User: The target is an NAD-binding protein from Halostella, possibly just one domain of it, and the binder is a 65-residue minibinder. How does the starting design sit?

Target: MGEALRPDVERGATTCVVGNDAVAVDLAERLAGQTTAVLVSPDADVVADADRRGLDARLADVTDPRALEDAGASAADVLVAGFRRDERNILLAQIAKTGFDTGTVVVRLDDPDLRDAFDDIGVETVCVTSVVADELAGRVM

Starting design: SFAKYIELVISSLKRLIEKFKNKIDKPFAEDVLDQLEEIKGSEEDDPEIFSQLWKIAEEIADQIS

Folding the sequences together gives this model.
Amino acid sequence: MGEALRPDVERGATTCVVGNDAVAVDLAERLAGQTTAVLVSPDADVVADADRRGLDARLADVTDPRALEDAGASAADVLVAGFRRDERNILLAQIAKTGFDTGTVVVRLDDPDLRDAFDDIGVETVCVTSVVADELAGRVM
Amino acid sequence: SFAKYIELVISSLKRLIEKFKNKIDKPFAEDVLDQLEEIKGSEEDDPEIFSQLWKIAEEIADQIS
């Protein structure tokens, strides 16, 4: 009964990390150890660095949803909007969740007041300012 | 489709303006809404449209900050 119930086929979720800094690269590297991860970046130096680390990294004009589709962002089960600038992440998240219909969208934000921009679309937010402050406070206290 | 993505981005930007209308300068919001309607009416496949929409998003975020 046991060995023929299900084919041994990888069904791992694909995560697409979109960004252009060390946080995006380090996140993609951490995820690649656990799932299929693709880094998509508009910065050729970031892509080259990720390639040297053995990551699946792709160069794309992230302001163009068609280029994002061609890079594989629209097919991902999880998308991380991981830029330093909140306005970039806001637009990416809306394209991913409502245009690509991505199941899980995680948004990097610096300004917690911008969480309200996402009330209607069901994305997850991570406030970098709050996370860093919490960690530092824990080390001081 | 291209038109679907343009309409989606425009809707998203209009939603941002409405949600943060108390932080956004009213003449700026009116000018942006006019620009968005003009883009929505365009039928040309202009590759600069997303660059325009990206710039508008940056300007809105600047008002909110």

Model: All structures and binding effects here are computed predictions, not measurements. The binder lays helices 1 and 3 against a largely helical surface. On helix 1, Tyr5 lies against the target's Pro65, Gly99 and Phe100 and hydrogen-bonds to its Glu69, while Val9 meets the target's Leu91 and Ile95. On helix 3, Phe50 covers the target's Asp64 and Pro65, and Trp54 rests against its Thr63, Arg88 and Leu91.

User: What does E58K do on helix 3?

Model: Computed binding is unchanged, so the starting design remains the current lead. The binder's Glu58 sits beside the target's like-charged Glu87. Lysine touches both Glu87 and Arg85, perhaps trading one repulsion for another.

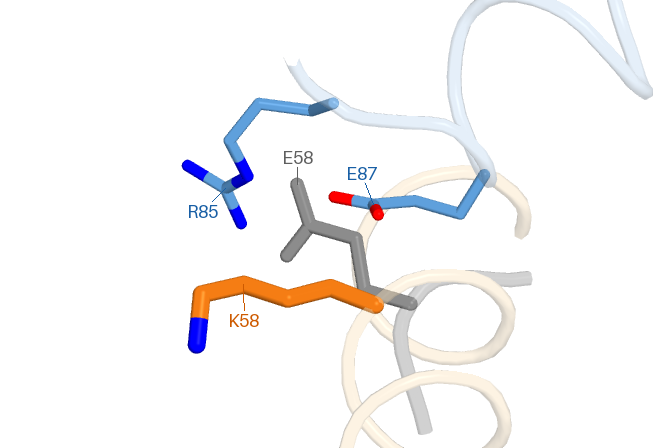
E58K beside the target's Arg85 and Glu87, with the old side chain gray, the new one orange and target residues blue. The close-ups each come from a single predicted structure, whose polar contacts are dashed; only those that persist from model to model count as bonds in the text.

User: And L8M/D45H?

Model: The pair is predicted to be harmless, but is not kept. On helix 1, position 8 shifts from the target's Thr98 to Gly99. In the loop, Asp45 only grazes the target's Arg66, and histidine finds no lasting partner. The binder's Lys23 also loses its salt bridge to the target's Asp113.

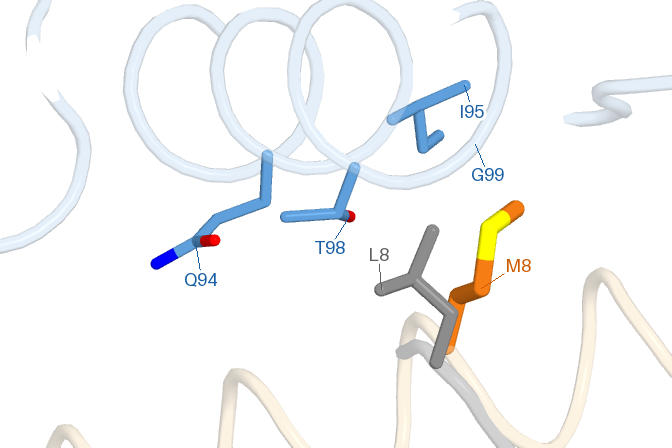
L8M with the target's Gln94, Ile95, Thr98 and Gly99.

User: How does Y5F fare?

Model: It gives a predicted loss, and the design cannot be placed reliably. Phenylalanine keeps the ring but lacks the hydroxyl that bonds to the target's Glu69, which suggests that this hydrogen bond helps position helix 1.

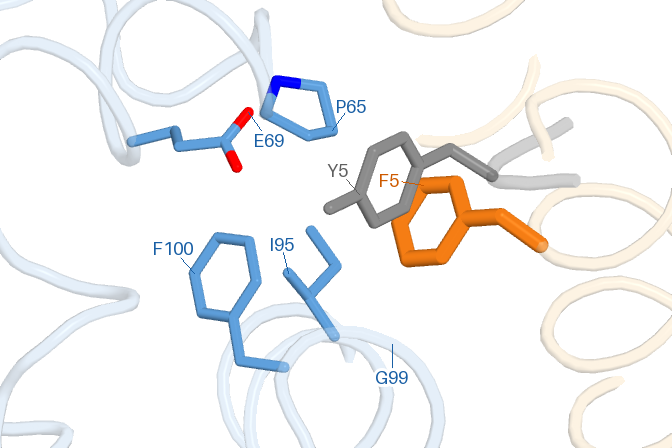
Y5F among the target's Pro65, Glu69, Ile95, Gly99 and Phe100.

User: What about W54E?

Model: Computed binding goes up, making this design the current lead. Glutamate keeps tryptophan's contacts with the target's Arg88 and Leu91 and adds a salt bridge to Arg88, so matching that charge probably matters more than bulk. The binder's Phe50 now reaches the target's Thr63, and its Ser65 hydrogen-bonds to the target's Asp111.

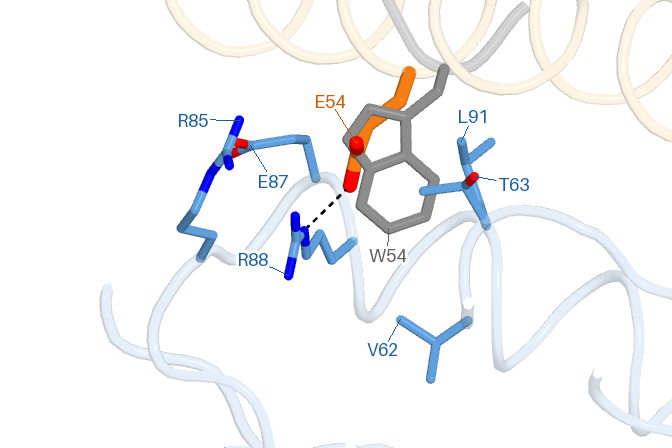
W54E with the target's Thr63, Arg85, Glu87, Arg88 and Leu91.

User: What happens with L13K on helix 1?

Model: It is predicted to be harmful, leaving the binding mode uncertain. Leu13 only brushes the target's Leu91, so direct contact explains little. A charge may be unwelcome near that nonpolar surface, or the leucine may support the binder's own fold.

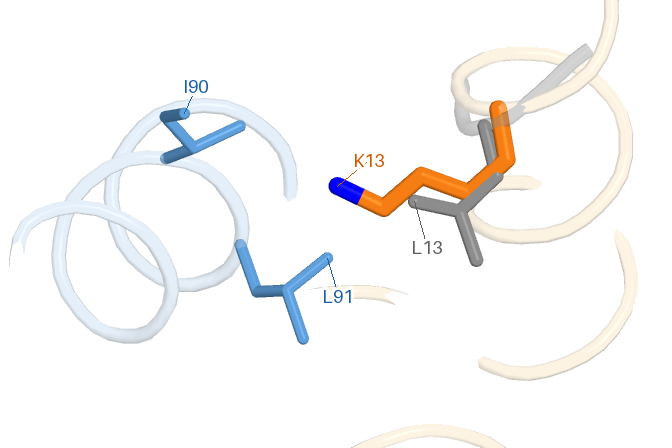
L13K, laid onto the earlier design's pose, near the target's Ile90 and Leu91.

User: And D45A?

Model: Computed binding goes down. In the current lead, the binder's Asp45 forms a salt bridge with the target's Arg66, which alanine cannot replace. The earlier histidine was probably tolerated because the starting design lacked this bridge.

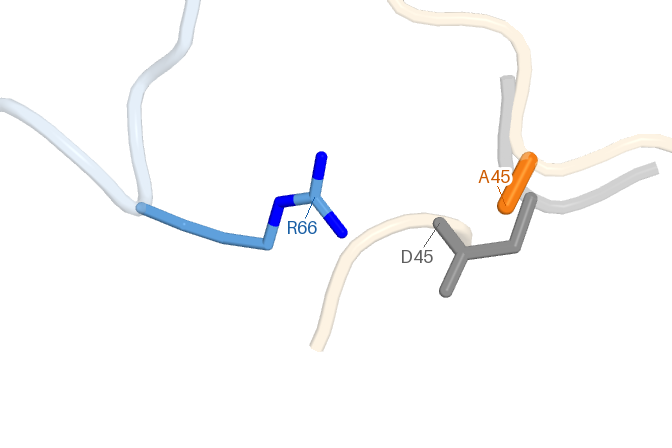
D45A near the target's Arg66.

User: What does S12D/L53N do?

Model: It brings a large predicted loss, with no dependable placement. The binder's Ser12 lies against the target's Gln94, and its Leu53 lightly touches the target's Leu91. Burying a charge or removing a hydrophobic side chain could each be costly, and their effects cannot be separated.

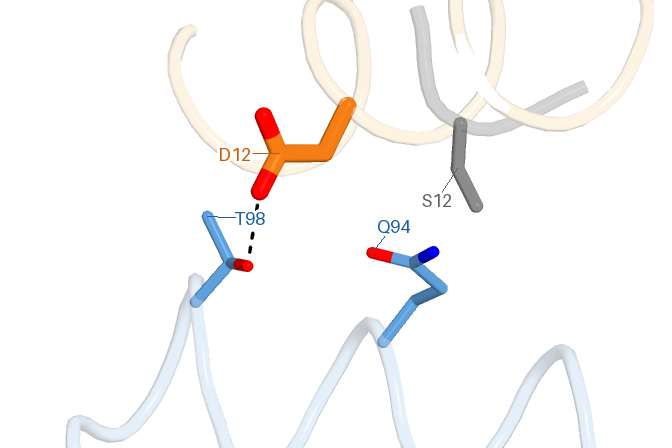
S12D with the target's Gln94 and Thr98.

User: How about L16M/E54T?

Model: Computed binding drops sharply, and the arrangement becomes uncertain. The binder's Leu16 rests against the target's Ala117, and Glu54 pairs with its Arg88. Threonine cannot make that salt bridge, a plausible cause, though the methionine may contribute.

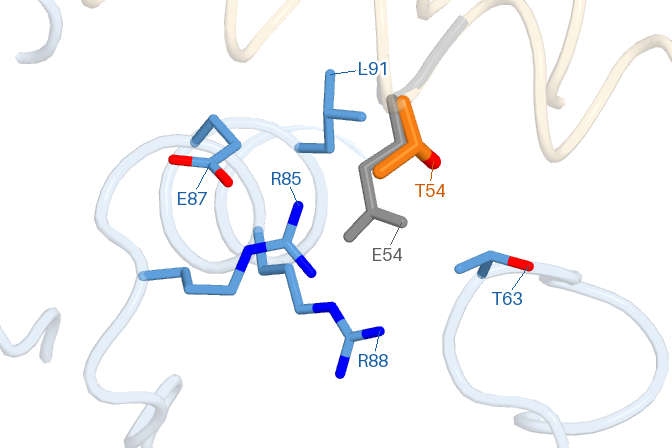
E54T, laid onto the earlier design's pose, near the target's Arg85, Arg88 and Leu91.

User: What comes of F20E on helix 1?

Model: A large predicted loss, without a trustworthy model of the complex. In the current lead, Phe20 covers the target's Asp116 and Ala117. Glutamate removes the ring and brings negative charge to an acidic stretch, which likely repels it.

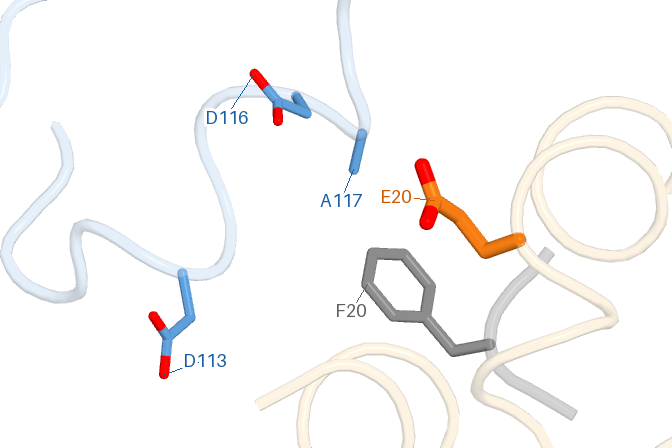
F20E by the target's Asp113, Asp116 and Ala117.

User: And A61I on helix 3?

Model: It is predicted to be helpful and joins W54E in the current lead. Alanine reaches only the target's Leu114, whereas isoleucine also meets Glu87 and Ile90, apparently filling spare room with nonpolar surface. The gain comes even though the binder's Glu58 loses a salt bridge to the target's Arg85.

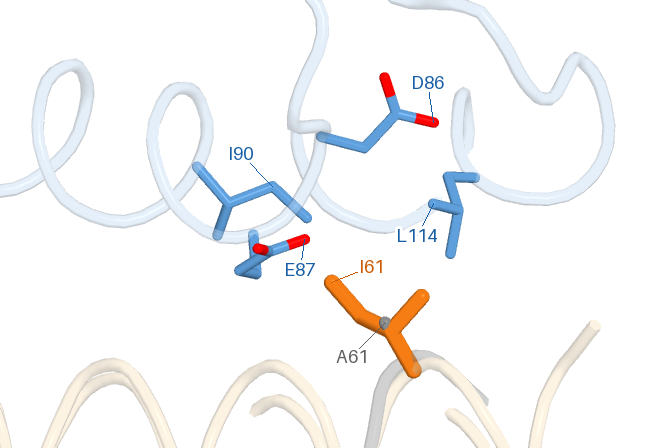
A61I among the target's Asp86, Glu87, Ile90 and Leu114.

User: What does F20Y do?

Model: Computed binding holds level, and the current lead stays. Tyrosine keeps the ring against the target's Asp116 and Ala117 and adds hydrogen bonds to the backbone there and at Asp113. These may merely replace bonds to water.

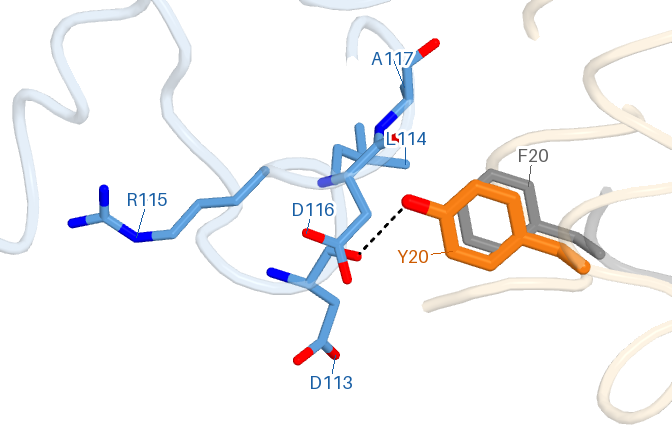
F20Y along the target's Asp113 to Ala117.

User: How does F50K/E58K fare?

Model: The pair is predicted to be very harmful, and no reliable placement emerges. The binder's Phe50 covers the target's Thr63, Asp64 and Pro65, while Glu58 adjoins its Glu87. E58K alone was neutral in the starting design, so losing the ring is the likelier cause.

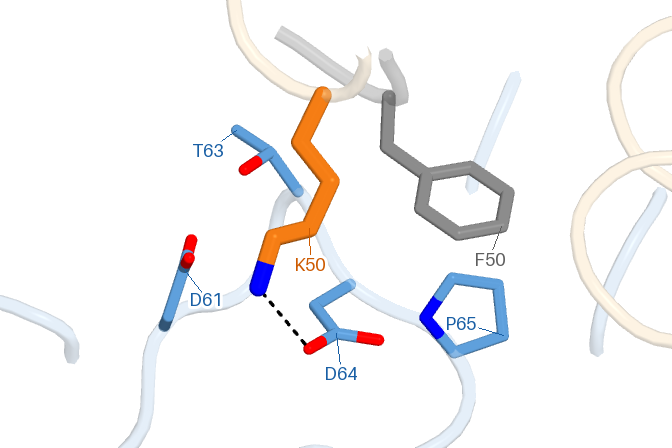
F50K with the target's Asp61, Thr63, Asp64 and Pro65.

User: What about F2I, at the start of helix 1?

Model: It is predicted to be harmless and is not carried forward. Isoleucine leans against the target's Arg66 as phenylalanine does, so an aromatic ring seems unnecessary.

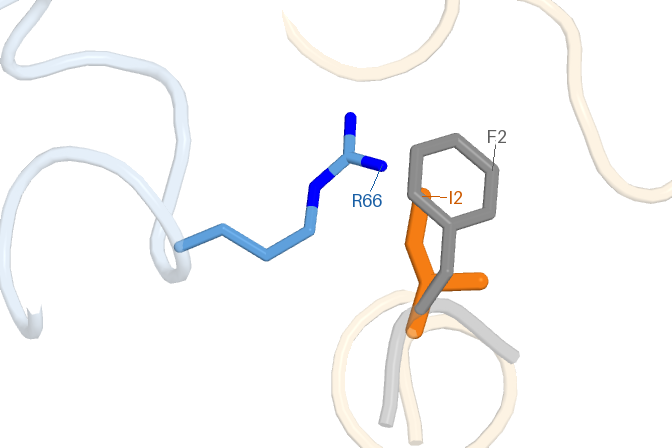
F2I beside the target's Arg66.

User: And F2H?

Model: That is a predicted loss. Histidine still touches the target's Arg66, but the binder's Asp45 loses its salt bridge to that arginine, and Glu54 loses some contact with the target's Arg88. A nonpolar neighbor may hold Arg66 in place better.

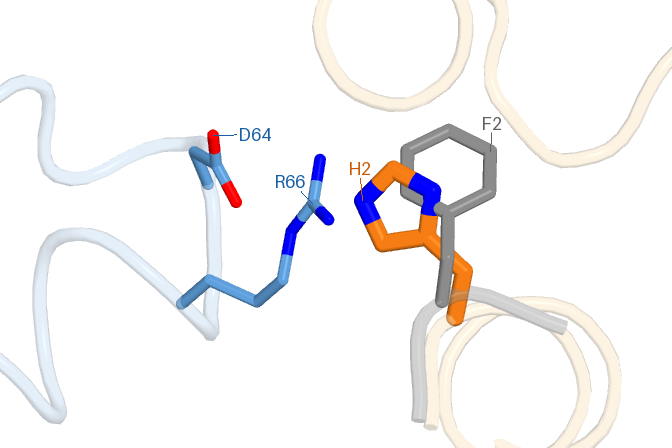
F2H near the target's Asp64 and Arg66.

User: What does S12I do?

Model: Computed binding rises, and the current lead takes on this mutation. Serine hydrogen-bonds to the target's Gln94, while isoleucine gives up that bond and lies against both Gln94 and Ile95. The added nonpolar contact seems to outweigh this, along with contacts lost by the binder's Leu8 and Leu16.

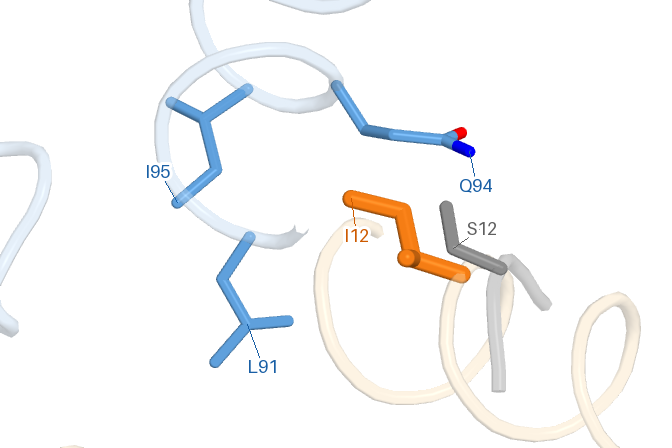
S12I with the target's Leu91, Gln94 and Ile95.

User: How about F50N?

Model: The predicted loss is large. Asparagine hydrogen-bonds to the backbone of the target's Thr63 but leaves Asp64 and Pro65 uncovered. The binder's Tyr5 also loses its bond to the target's Glu69, suggesting that the ring steadies this whole end of the interface.

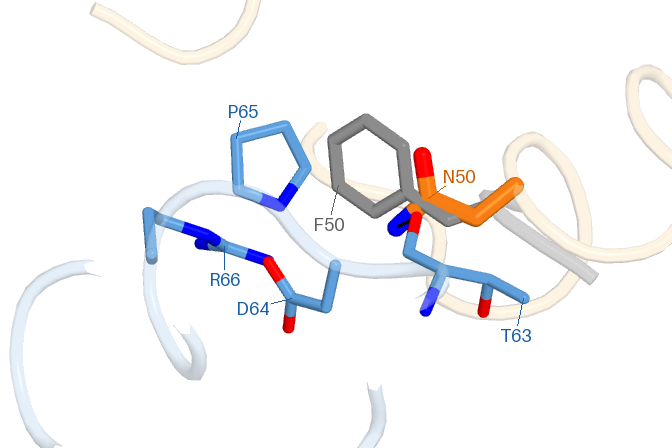
F50N by the target's Thr63, Asp64, Pro65 and Arg66.

User: And F50R?

Model: Computed binding falls steeply. Arginine forms salt bridges with the target's Asp61 and Asp64, but the ring's snug contacts disappear, as does the bond from the binder's Tyr5 to the target's Glu69. Charge pairing apparently cannot replace a flat nonpolar face here.

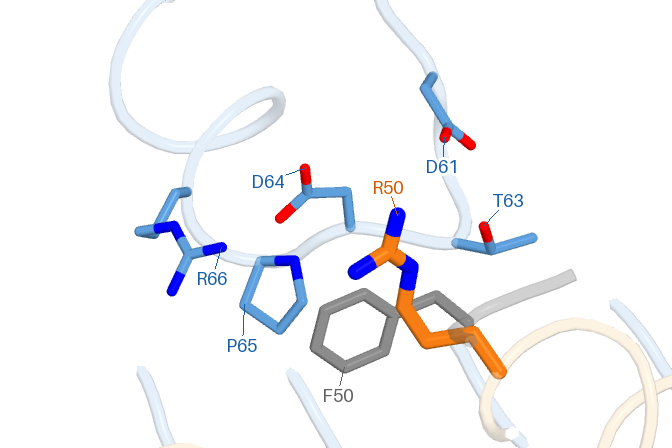
F50R with the target's Asp61, Thr63, Asp64, Pro65 and Arg66.

User: What happens with F20W?

Model: There is no predicted change, so it is not kept. Tryptophan retains the target's Asp116 and Ala117, reaches Leu114 and hydrogen-bonds to Asp116. The site seems to accept aromatic rings without rewarding extra size.

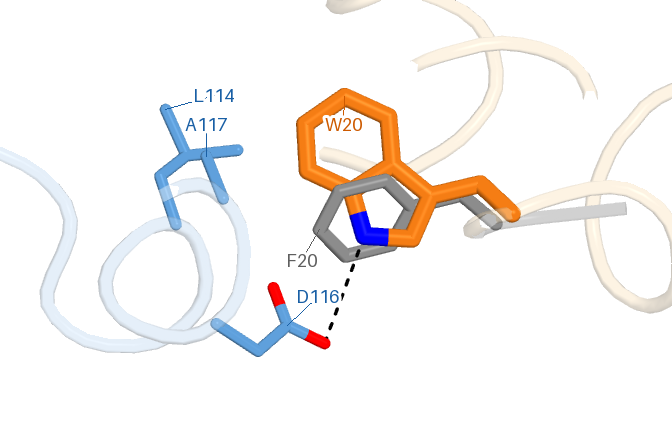
F20W against the target's Leu114, Asp116 and Ala117.

User: What does F20Y/S51R do?

Model: It gives a predicted gain and becomes the current lead. Tyr20 lies against the target's Ala117 and bonds to its backbone. On helix 3, Ser51 only skims the target's Thr63, whereas arginine rests against it and forms a salt bridge with the target's Asp61, leaving the binder's Phe50 in place. F20Y alone was neutral in an earlier lead, which points toward the arginine, but no design isolates S51R.

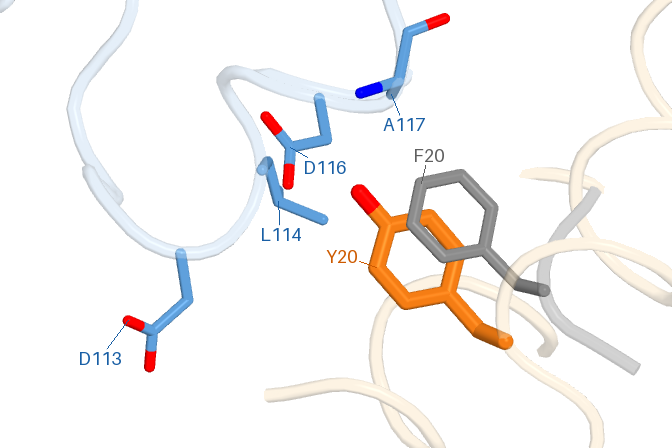
F20Y with the target's Asp113, Leu114, Asp116 and Ala117.

User: Which design is best overall?

Model: The one carrying S12I/F20Y/S51R/W54E/A61I, which shows a large predicted gain over the start and a confidently modelled interface.

Final design: SFAKYIELVISILKRLIEKYKNKIDKPFAEDVLDQLEEIKGSEEDDPEIFRQLEKIAEEIIDQIS

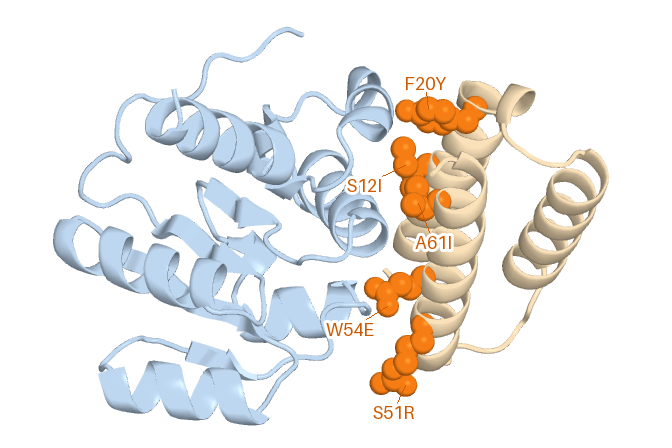
The whole final complex, with the target pale blue, the binder pale orange and side chains that differ from the start as orange spheres.

User: So what does this target want from a binder?

Model: The predictions favor aromatic anchors, close nonpolar contact and well-placed charges. The binder's Tyr5 and Phe50 flank the target's Pro65, with the tyrosine hydroxyl reaching its Glu69. Isoleucine suits binder position 12, against the target's Gln94, and position 61, near its Leu114. Position 20 accepts phenylalanine, tyrosine or tryptophan over the target's Ala117, and position 2 prefers a nonpolar side chain.

Among charges, they favor the binder's Glu54 facing the target's Arg88 and Arg85, Asp45 facing its Arg66, and probably Arg51 facing its Asp61. They disfavor a polar or charged replacement for the binder's Phe50, even one that makes salt bridges, as well as glutamate at position 20, lysine at 13, histidine at 2 and removal of the Tyr5 hydroxyl.